# Nanobody variants against a Bacillus DUF1878 protein

The target is a DUF1878 domain-containing protein from Bacillus.

Target sequence: MNDLERRIQMIEFRQELLFQNDGFSRLVYEYDLTREQRDKFYDLMELYSKRITDGEKVSHHSFEQEVYEISPQNDNNYHFVEFITKELFEAGRWEIVFKALYGKTPKYKNLFE

Starting nanobody, numbered sequentially along the chain: QWQLVESGGGLVQAGGSLRLSCTASGFTIGDYATGWYRQTAGNEREWVALISRRGHTYYADSVKGRFTISRDNAKNTVYLQMNSLKPEDTAVYYCTAYSVGPSGGEREYWGQGTPVTVSS

Computed backbone of the complex, before any changes:
Amino acid sequence: MNDLERRIQMIEFRQELLFQNDGFSRLVYEYDLTREQRDKFYDLMELYSKRITDGEKVSHHSFEQEVYEISPQNDNNYHFVEFITKELFEAGRWEIVFKALYGKTPKYKNLFE
Amino acid sequence: QWQLVESGGGLVQAGGSLRLSCTASGFTIGDYATGWYRQTAGNEREWVALISRRGHTYYADSVKGRFTISRDNAKNTVYLQMNSLKPEDTAVYYCTAYSVGPSGGEREYWGQGTPVTVSS
Repeated sequence: MNDLERRIQMIEFRQELLFQNDGFSRLVYEYDLTREQRDKFYDLMELYSKRITDGEKVSHHSFEQEVYEISPQNDNNYHFVEFITKELFEAGRWEIVFKALYGKTPKYKNLFE
Repeated sequence: QWQLVESGGGLVQAGGSLRLSCTASGFTIGDYATGWYRQTAGNEREWVALISRRGHTYYADSVKGRFTISRDNAKNTVYLQMNSLKPEDTAVYYCTAYSVGPSGGEREYWGQGTPVTVSS
């Protein structure tokens, strides 16, 4: 049954997040991301990391809009975008993205000086 | 020997369509995120579209609804279907295949580019 299988997959994913119990996994759980939404966010991080590495100037606004499209239940939640990107930075994952998007803001500039 | 070869560029009237192809040799294209960038004279390269290893597709705002990226793993080829073309789409289009690990390591390959001209 499609609906039952989808529910089981979500339960399994949420169990996986609880078992991992790291900052990123907690945000994925707390903000109700599905596995597919989490995977699309990884795709976005990989894309932005490549664009920055290739010397392209990336837009914070555009990044936020892409995250909202991936996770419509979190639309316009700029705190969510900041937190989930920061958790990956703190975990050493795609660090260049957080630095490029947030590193010049007053809140974070002293981390990169 | 890793190689990406683009084809399908050319001259087309505004409102027309083109289909770009990017064929990999020496590696399996489906193991990498693959995408298209474009560059106009006097400007930085801009990202256009991506198909992820998992098959998810992403588009720049300027091309959403007009361009479609797809992959044929059997032919080791990624396509960019460009519809409703505008003069602003005139650029050299580059195919790239890449992976960027969470730890920042990366592999990145570029094609030589295929020019597209959209006339009014």

Structures and outcomes alike are computed, so each ranking reflects a predicted interface rather than an experiment.

## CDR3 against target K50 and W94

Round 1 puts Y98D/P102Y into the starting nanobody, our first reference, and the variant ranks far lower. In the reference, binder Y98 lies against target E46 and K50, while binder P102 rests on target R93 and W94 and shares a main-chain hydrogen bond with the tryptophan. The double mutant cannot be placed reliably on the target, so there are no new contacts to read, and we cannot divide the loss between the mutations.

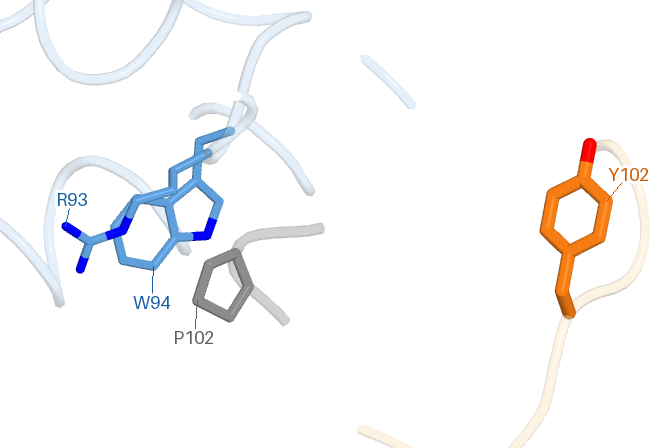
P102Y beside target R93 and W94, with the variant laid onto the earlier pose, the old side chain in gray, the new one in orange and target residues in blue. Throughout, dashed lines are the polar contacts of just the one model drawn; a bond that most other predictions lack is treated as absent in the text.

Round 2 tries Y98F, for a large predicted gain. Without its hydroxyl, the ring stays on target K50 but no longer packs against E46. CDR2 also picks up packing, with binder R54, H56 and Y58 against target D43, D39 and L44, respectively. A lysine offers a long hydrocarbon stem beneath its charged tip, and a wholly nonpolar ring may sit more comfortably there. This variant becomes the reference.

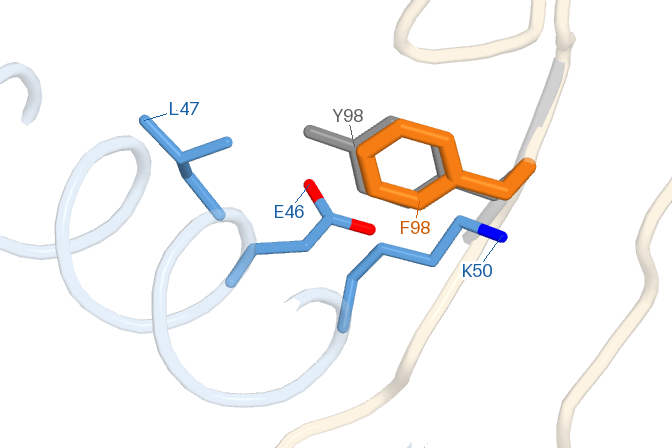
Y98F with target E46, L47 and K50.

In round 3, F98H makes the modelled interface deteriorate sharply. Where phenylalanine lay on target K50, histidine leaves the complex without a dependable pose. It is smaller and more polar, which suggests that a flat ring alone is not enough at this position. F98 stays.

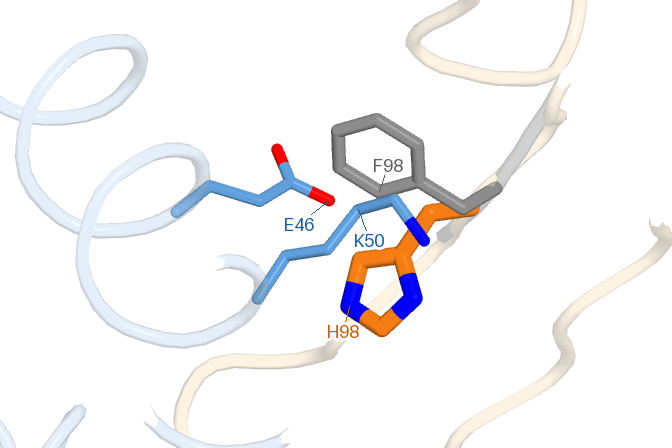
F98H near target E46 and K50.

## CDR1, CDR2 and the acidic helix face

Round 4 introduces R53T/R54S, and predicted affinity decreases steeply. In the reference, binder R53 forms a salt bridge with target E46, and binder R54 pairs with target D39 and D43. These acids fall on successive helical turns, making a negative stripe well suited to arginine. The variant has no trustworthy pose, plausibly because that charge complementarity is gone, though the pair does not show which arginine matters more. Both are retained.

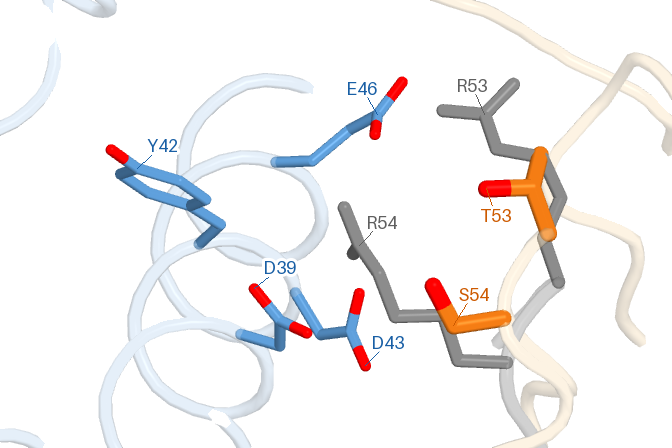
R53T and R54S facing target D39, Y42, D43 and E46.

With A33S in round 5, the ranking is essentially unchanged. The CDR1 alanine only grazes target E46, whereas serine hydrogen-bonds to it. A hydroxyl and a carboxylate must both give up water to meet, which may be why the extra bond brings no clear return. The reference keeps A33.

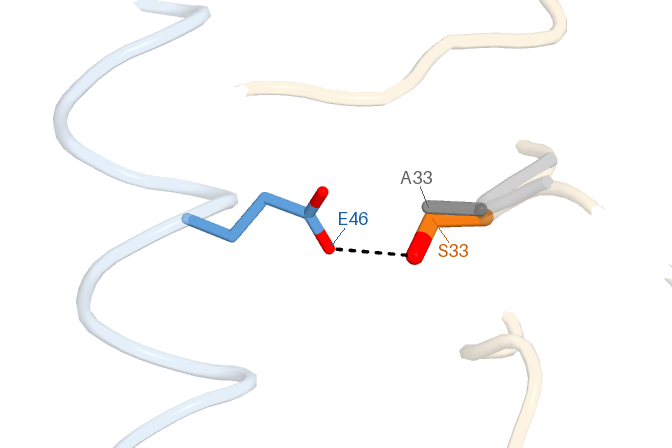
A33S next to target E46.

Round 6 combines H56R/S99N and ranks far lower. Binder H56 sits against target D39 and K40 and hydrogen-bonds to D43. The arginine goes elsewhere, forming salt bridges with target E66 and E69 and leaning on I70. Meanwhile binder S52 loses its bond to target D43, and binder W47 leaves target L47. Position 99 hardly reaches target E46 with either side chain. The new salt bridges seem to come at the expense of the original seating, and neither mutation is kept.

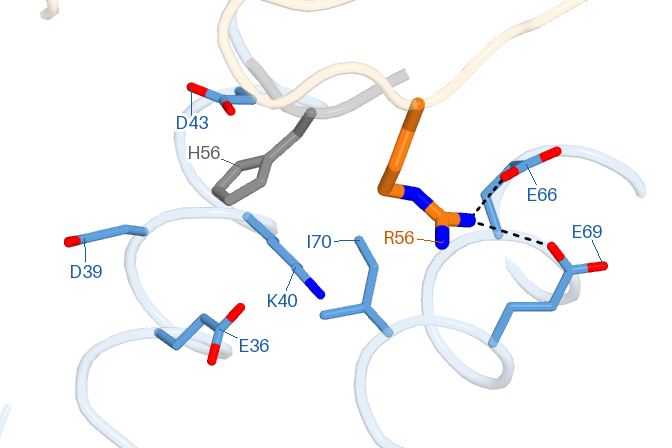
H56R among target E36, D39, K40, D43, E66, E69 and I70.

## Along CDR3, by target R93, W94 and D54

Round 7 tests P102I, with a large predicted loss. Isoleucine still touches target R93, but both the packing on W94 and the main-chain hydrogen bond to it disappear. Proline's ring restricts its own backbone and may hold the loop in a shape that fits this part of the target. P102 remains in the reference.

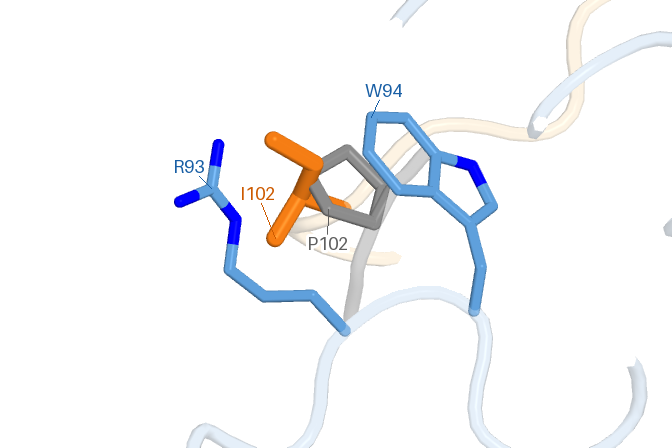
P102I beside target R93 and W94.

In round 8, G101S/E106K improves the modelled interface. Binder G101 has only a glancing contact with target W94, while S101 makes a backbone hydrogen bond to it. Binder E106 just brushes target T53, whereas K106 hydrogen-bonds to T53 and forms a salt bridge with target D54, although it also comes near the positive target K50. Elsewhere, binder Y58 trades packing on target L44 for E66. A positive charge makes chemical sense beside D54, but the two contributions are not separated. Both mutations pass into the new reference.

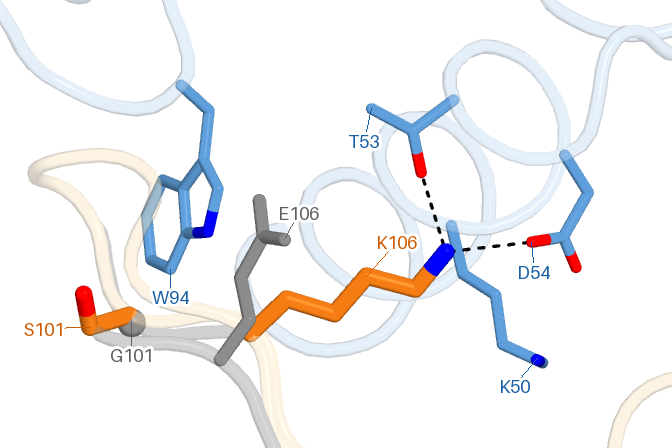
G101S and E106K with target K50, T53, D54 and W94.

Round 9 brings H56Q/P102V, and predicted affinity decreases greatly. Valine preserves the proline's contacts with target R93 and W94, including the main-chain bond. Glutamine stays on target K40 but lacks the histidine's hydrogen bond to D43. As in round 6, binder S52 loses its bond to target D43 and binder W47 comes off target L47. The recurrence hints that H56 helps seat CDR2, but removing the proline could also contribute. The reference is unchanged.

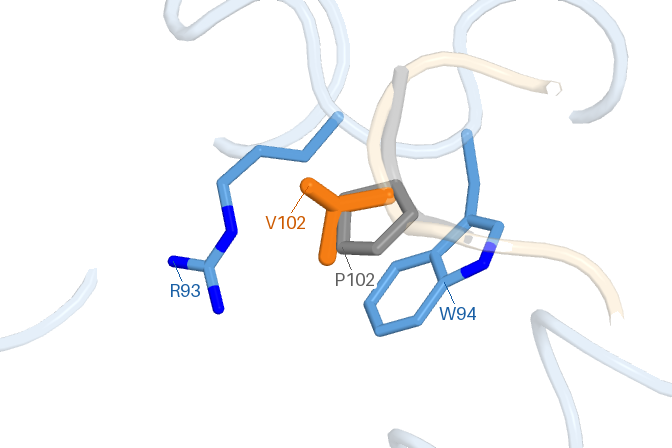
P102V against target R93 and W94.

S99K/V100Y, in round 10, ranks about level with the reference. Lysine at 99 is as marginal to target E46 as serine is. Tyrosine at 100 keeps the valine's backbone hydrogen bonds to target E46 and W94 and its packing on E46, S49 and K50, then extends to T53. Against that, binder K106 loses its hydrogen bond to target T53, and binder S101 its bond to target W94. There appears to be room for a larger side chain at 100, but the pair offers no net benefit and is not carried forward.

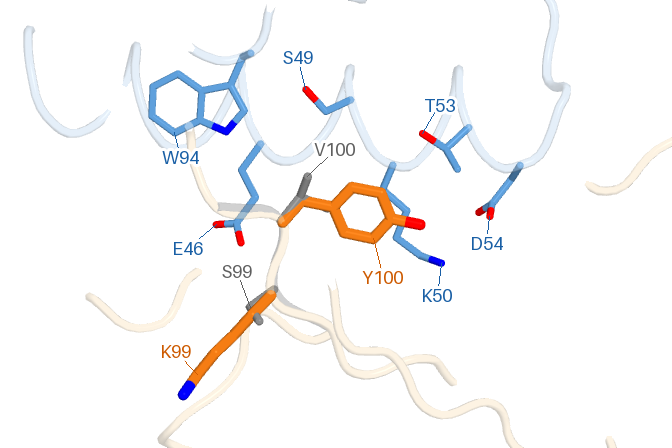
S99K and V100Y with target E46, S49, K50, T53, D54 and W94.

Round 11 makes S99N/S101L, with no appreciable change in predicted affinity. Position 99 again only skims target E46, and leucine at 101 has a faint contact with target W94 in place of the serine's backbone bond, which therefore looks dispensable. Tolerance of N99 here also points toward H56R as the likelier problem in round 6, although the backgrounds differ. Both serines stay.

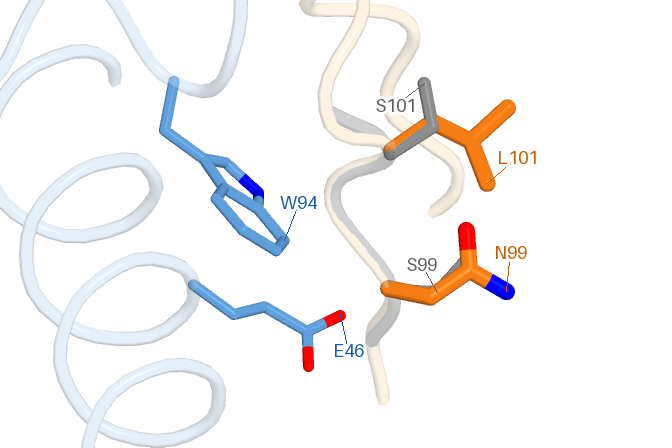
S99N and S101L near target E46 and W94.

Round 12 takes P102Y by itself, and it ranks lower. Tyrosine retains the packing on target R93 and W94 and the main-chain bond, so the local contacts do not explain the loss. Farther away, binder Y58 loses its hold on target E66 and the K40 backbone, and binder D61 its bond to target S62. A conformational role for proline would fit this result and the other replacements at 102. The reference keeps it.

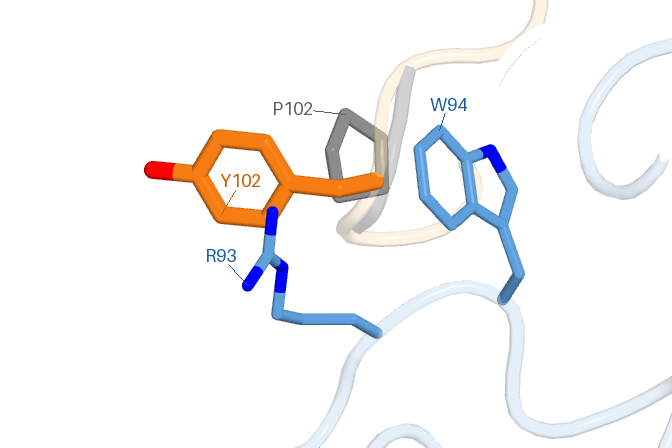
P102Y alongside target R93 and W94.

For F98Q in round 13, the predicted loss is large. The phenylalanine's packing on target K50 gives way to a complex whose arrangement is too uncertain to interpret. Glutamine is flexible and polar, and together with the histidine result this suggests that the site needs a broad hydrophobic face. F98 is retained.

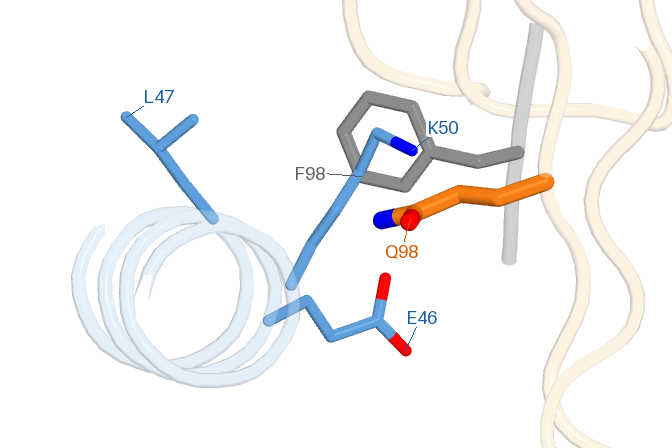
F98Q with target E46, L47 and K50.

## CDR2 near target L44 and L47, and the CDR3 flank

Round 14 pairs Y58W/K106N, and the modelled interface deteriorates badly. Binder Y58 hydrogen-bonds to target D43 and the backbone of K40. Tryptophan gives up those bonds, reaches target L44 and L47 and hydrogen-bonds to E66, while binder W47 loses its own contact with target L47. Asparagine at 106 forfeits the lysine's links to target T53 and D54. Crowding by the larger ring, the missing salt bridge or both could be responsible. Neither mutation is adopted.

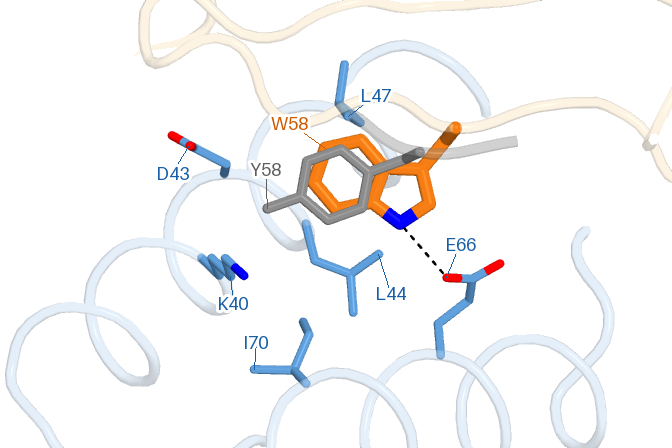
Y58W among target K40, D43, L44, L47, E66 and I70.

Round 15 pairs Y58F/S103D, and predicted affinity increases. Phenylalanine also gives up the tyrosine's hydrogen bonds, and it leaves target E66 to lie across K40, D43, L44 and L47. Nearby, binder H56 gains a hydrogen bond and packing with target E36, and binder R54 settles against target D43. Position 103 remains at the very edge of contact with target G92. A nonpolar ring on a leucine patch is an appealing explanation, but an effect of the aspartate cannot be excluded. The double mutant becomes the reference.

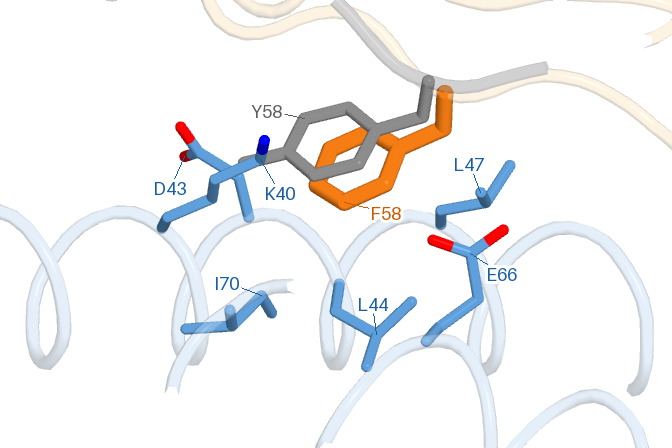
Y58F among target K40, D43, L44, L47, E66 and I70.

In round 16, K106L/E108D leaves the ranking much where it was. Leucine replaces the lysine's polar bonds to target T53 and D54 with packing on K50 and T53, and it removes a positive charge from beside K50. Aspartate at 108 behaves like the glutamate, pairing with target K50 while lying near the like-charged D54. Binder V100 loses some of its hold on the target helix. These changes may roughly cancel, and the salt bridge from 106 seems replaceable. K106 and E108 stay.

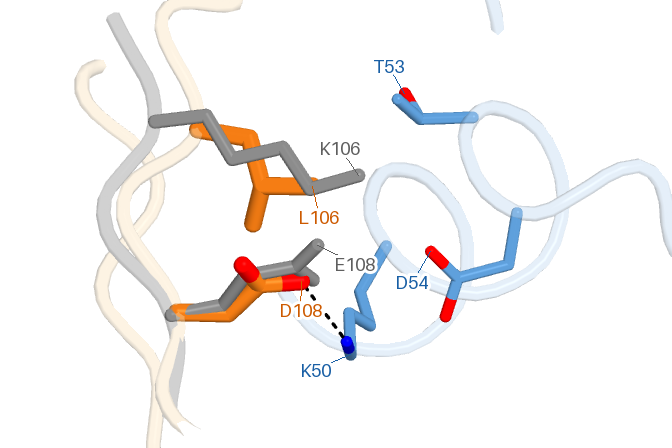
K106L and E108D by target K50, T53 and D54.

## The helix from target D43 to K50

Round 17 tries S52T/S101G and gives a predicted loss. Threonine reproduces the serine's hydrogen bond and packing with target D43, while glycine at 101 loses only a slight touch on target W94. The clearer change is at binder V100, which loses its backbone bond to target E46 and its packing on S49 and K50. Round 16 loses those same contacts without a penalty, however, so they do not settle the cause. A more mobile CDR3 or the extra methyl at 52 might matter. The reference stands.

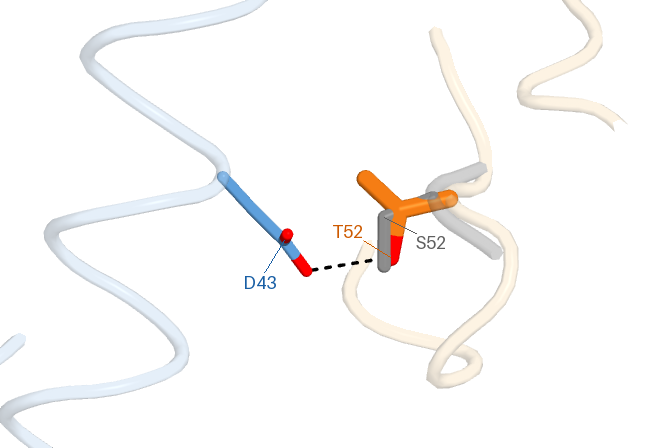
S52T next to target D43.

With S52L/F58K, round 18 ranks far lower. Leucine still touches target D43, but its side chain cannot donate a hydrogen bond. Lysine at 58 abandons the phenylalanine's patch for a salt bridge with target E66, and binder W47 comes away from target L47 and R51. As in round 6, a long basic side chain reaches toward E66 while established contacts give way, which suggests a poor exchange. Either mutation could be costly, and both are dropped.

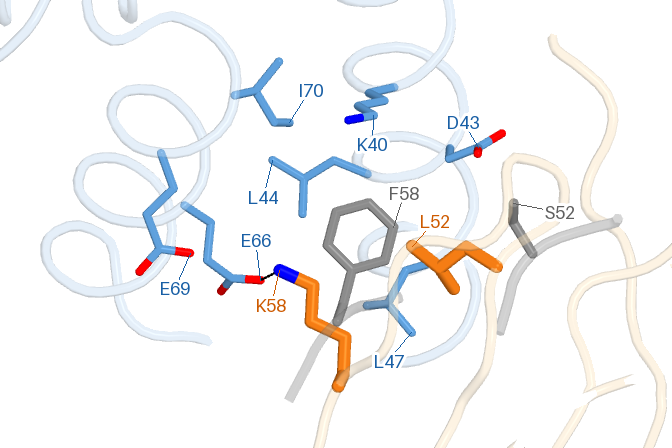
S52L and F58K with target K40, D43, L44, L47, E66, E69 and I70.

Round 19 introduces F98E/V100N, and the modelled interface deteriorates severely. Glutamate at 98 still lies against target K50 and adds a salt bridge to it. Asparagine at 100 hydrogen-bonds to target E46 but lacks the valine's packing along the helix and its backbone bond to W94. Binder P102 also detaches from target R93 and W94. The individual effects are unresolved, but matching the lysine's charge apparently cannot make up for the hydrophobic surface removed from CDR3. The reference keeps F98 and V100.

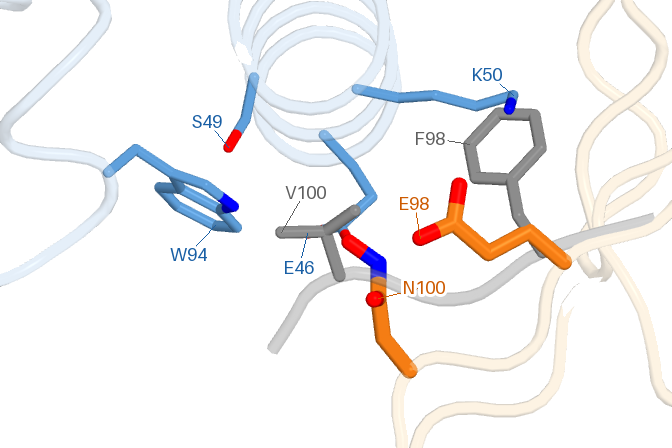
F98E and V100N with target E46, S49, K50 and W94.

## The whole interface

The best design overall is the reference from round 15. It carries Y58F/Y98F/G101S/S103D/E106K, ranks far higher than the start and has a confidently predicted interface.

Final sequence: QWQLVESGGGLVQAGGSLRLSCTASGFTIGDYATGWYRQTAGNEREWVALISRRGHTFYADSVKGRFTISRDNAKNTVYLQMNSLKPEDTAVYYCTAFSVSPDGGKREYWGQGTPVTVSS

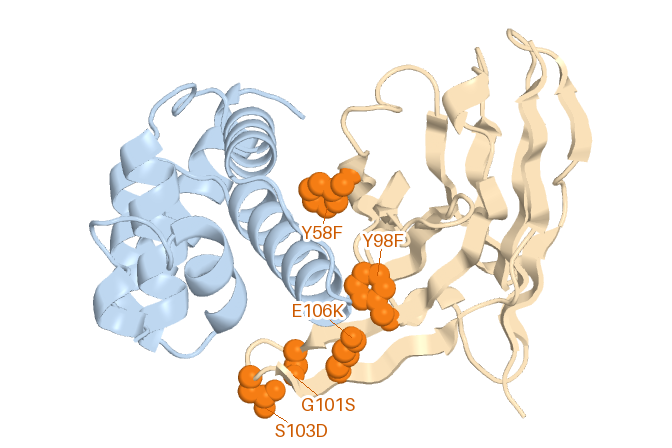
The final complex, with the target in pale blue, the binder in pale orange and the side chains that differ from the start as orange spheres.

The predictions favor a binder that follows the target helix from E36 to D54 and also holds the R93–W94 loop. In CDR3, the best-isolated preferences are phenylalanine at 98, against target K50, and proline at 102, against target R93 and W94. Between them, binder position 100 appears to want a side chain that packs, such as valine or tyrosine, while its backbone bonds to target E46 and W94.

In CDR2, where the evidence comes from paired mutations, the favored arrangement meets the acidic stripe around target D43 with a small hydrogen-bond donor at 52, arginines at 53 and 54, and histidine at 56. Phenylalanine at 58 covers target L44 and L47, with binder W47 and L50 also packing on the latter. At the CDR3 flank, binder position 106 accepts lysine or leucine, and positions 33, 99 and 108 tolerate the changes tried in at least one background.

The predictions disfavor polar or acidic residues at binder position 98, any tested replacement of P102 and removal of both CDR2 arginines. Variants with bulkier residues at 52, a replacement for H56, or tryptophan or lysine at 58 also rank lower. Above all, they favor preserving the hydrophobic packing and the hydrogen bonds from binder S52 and H56 to target D43 over adding salt bridges at their expense.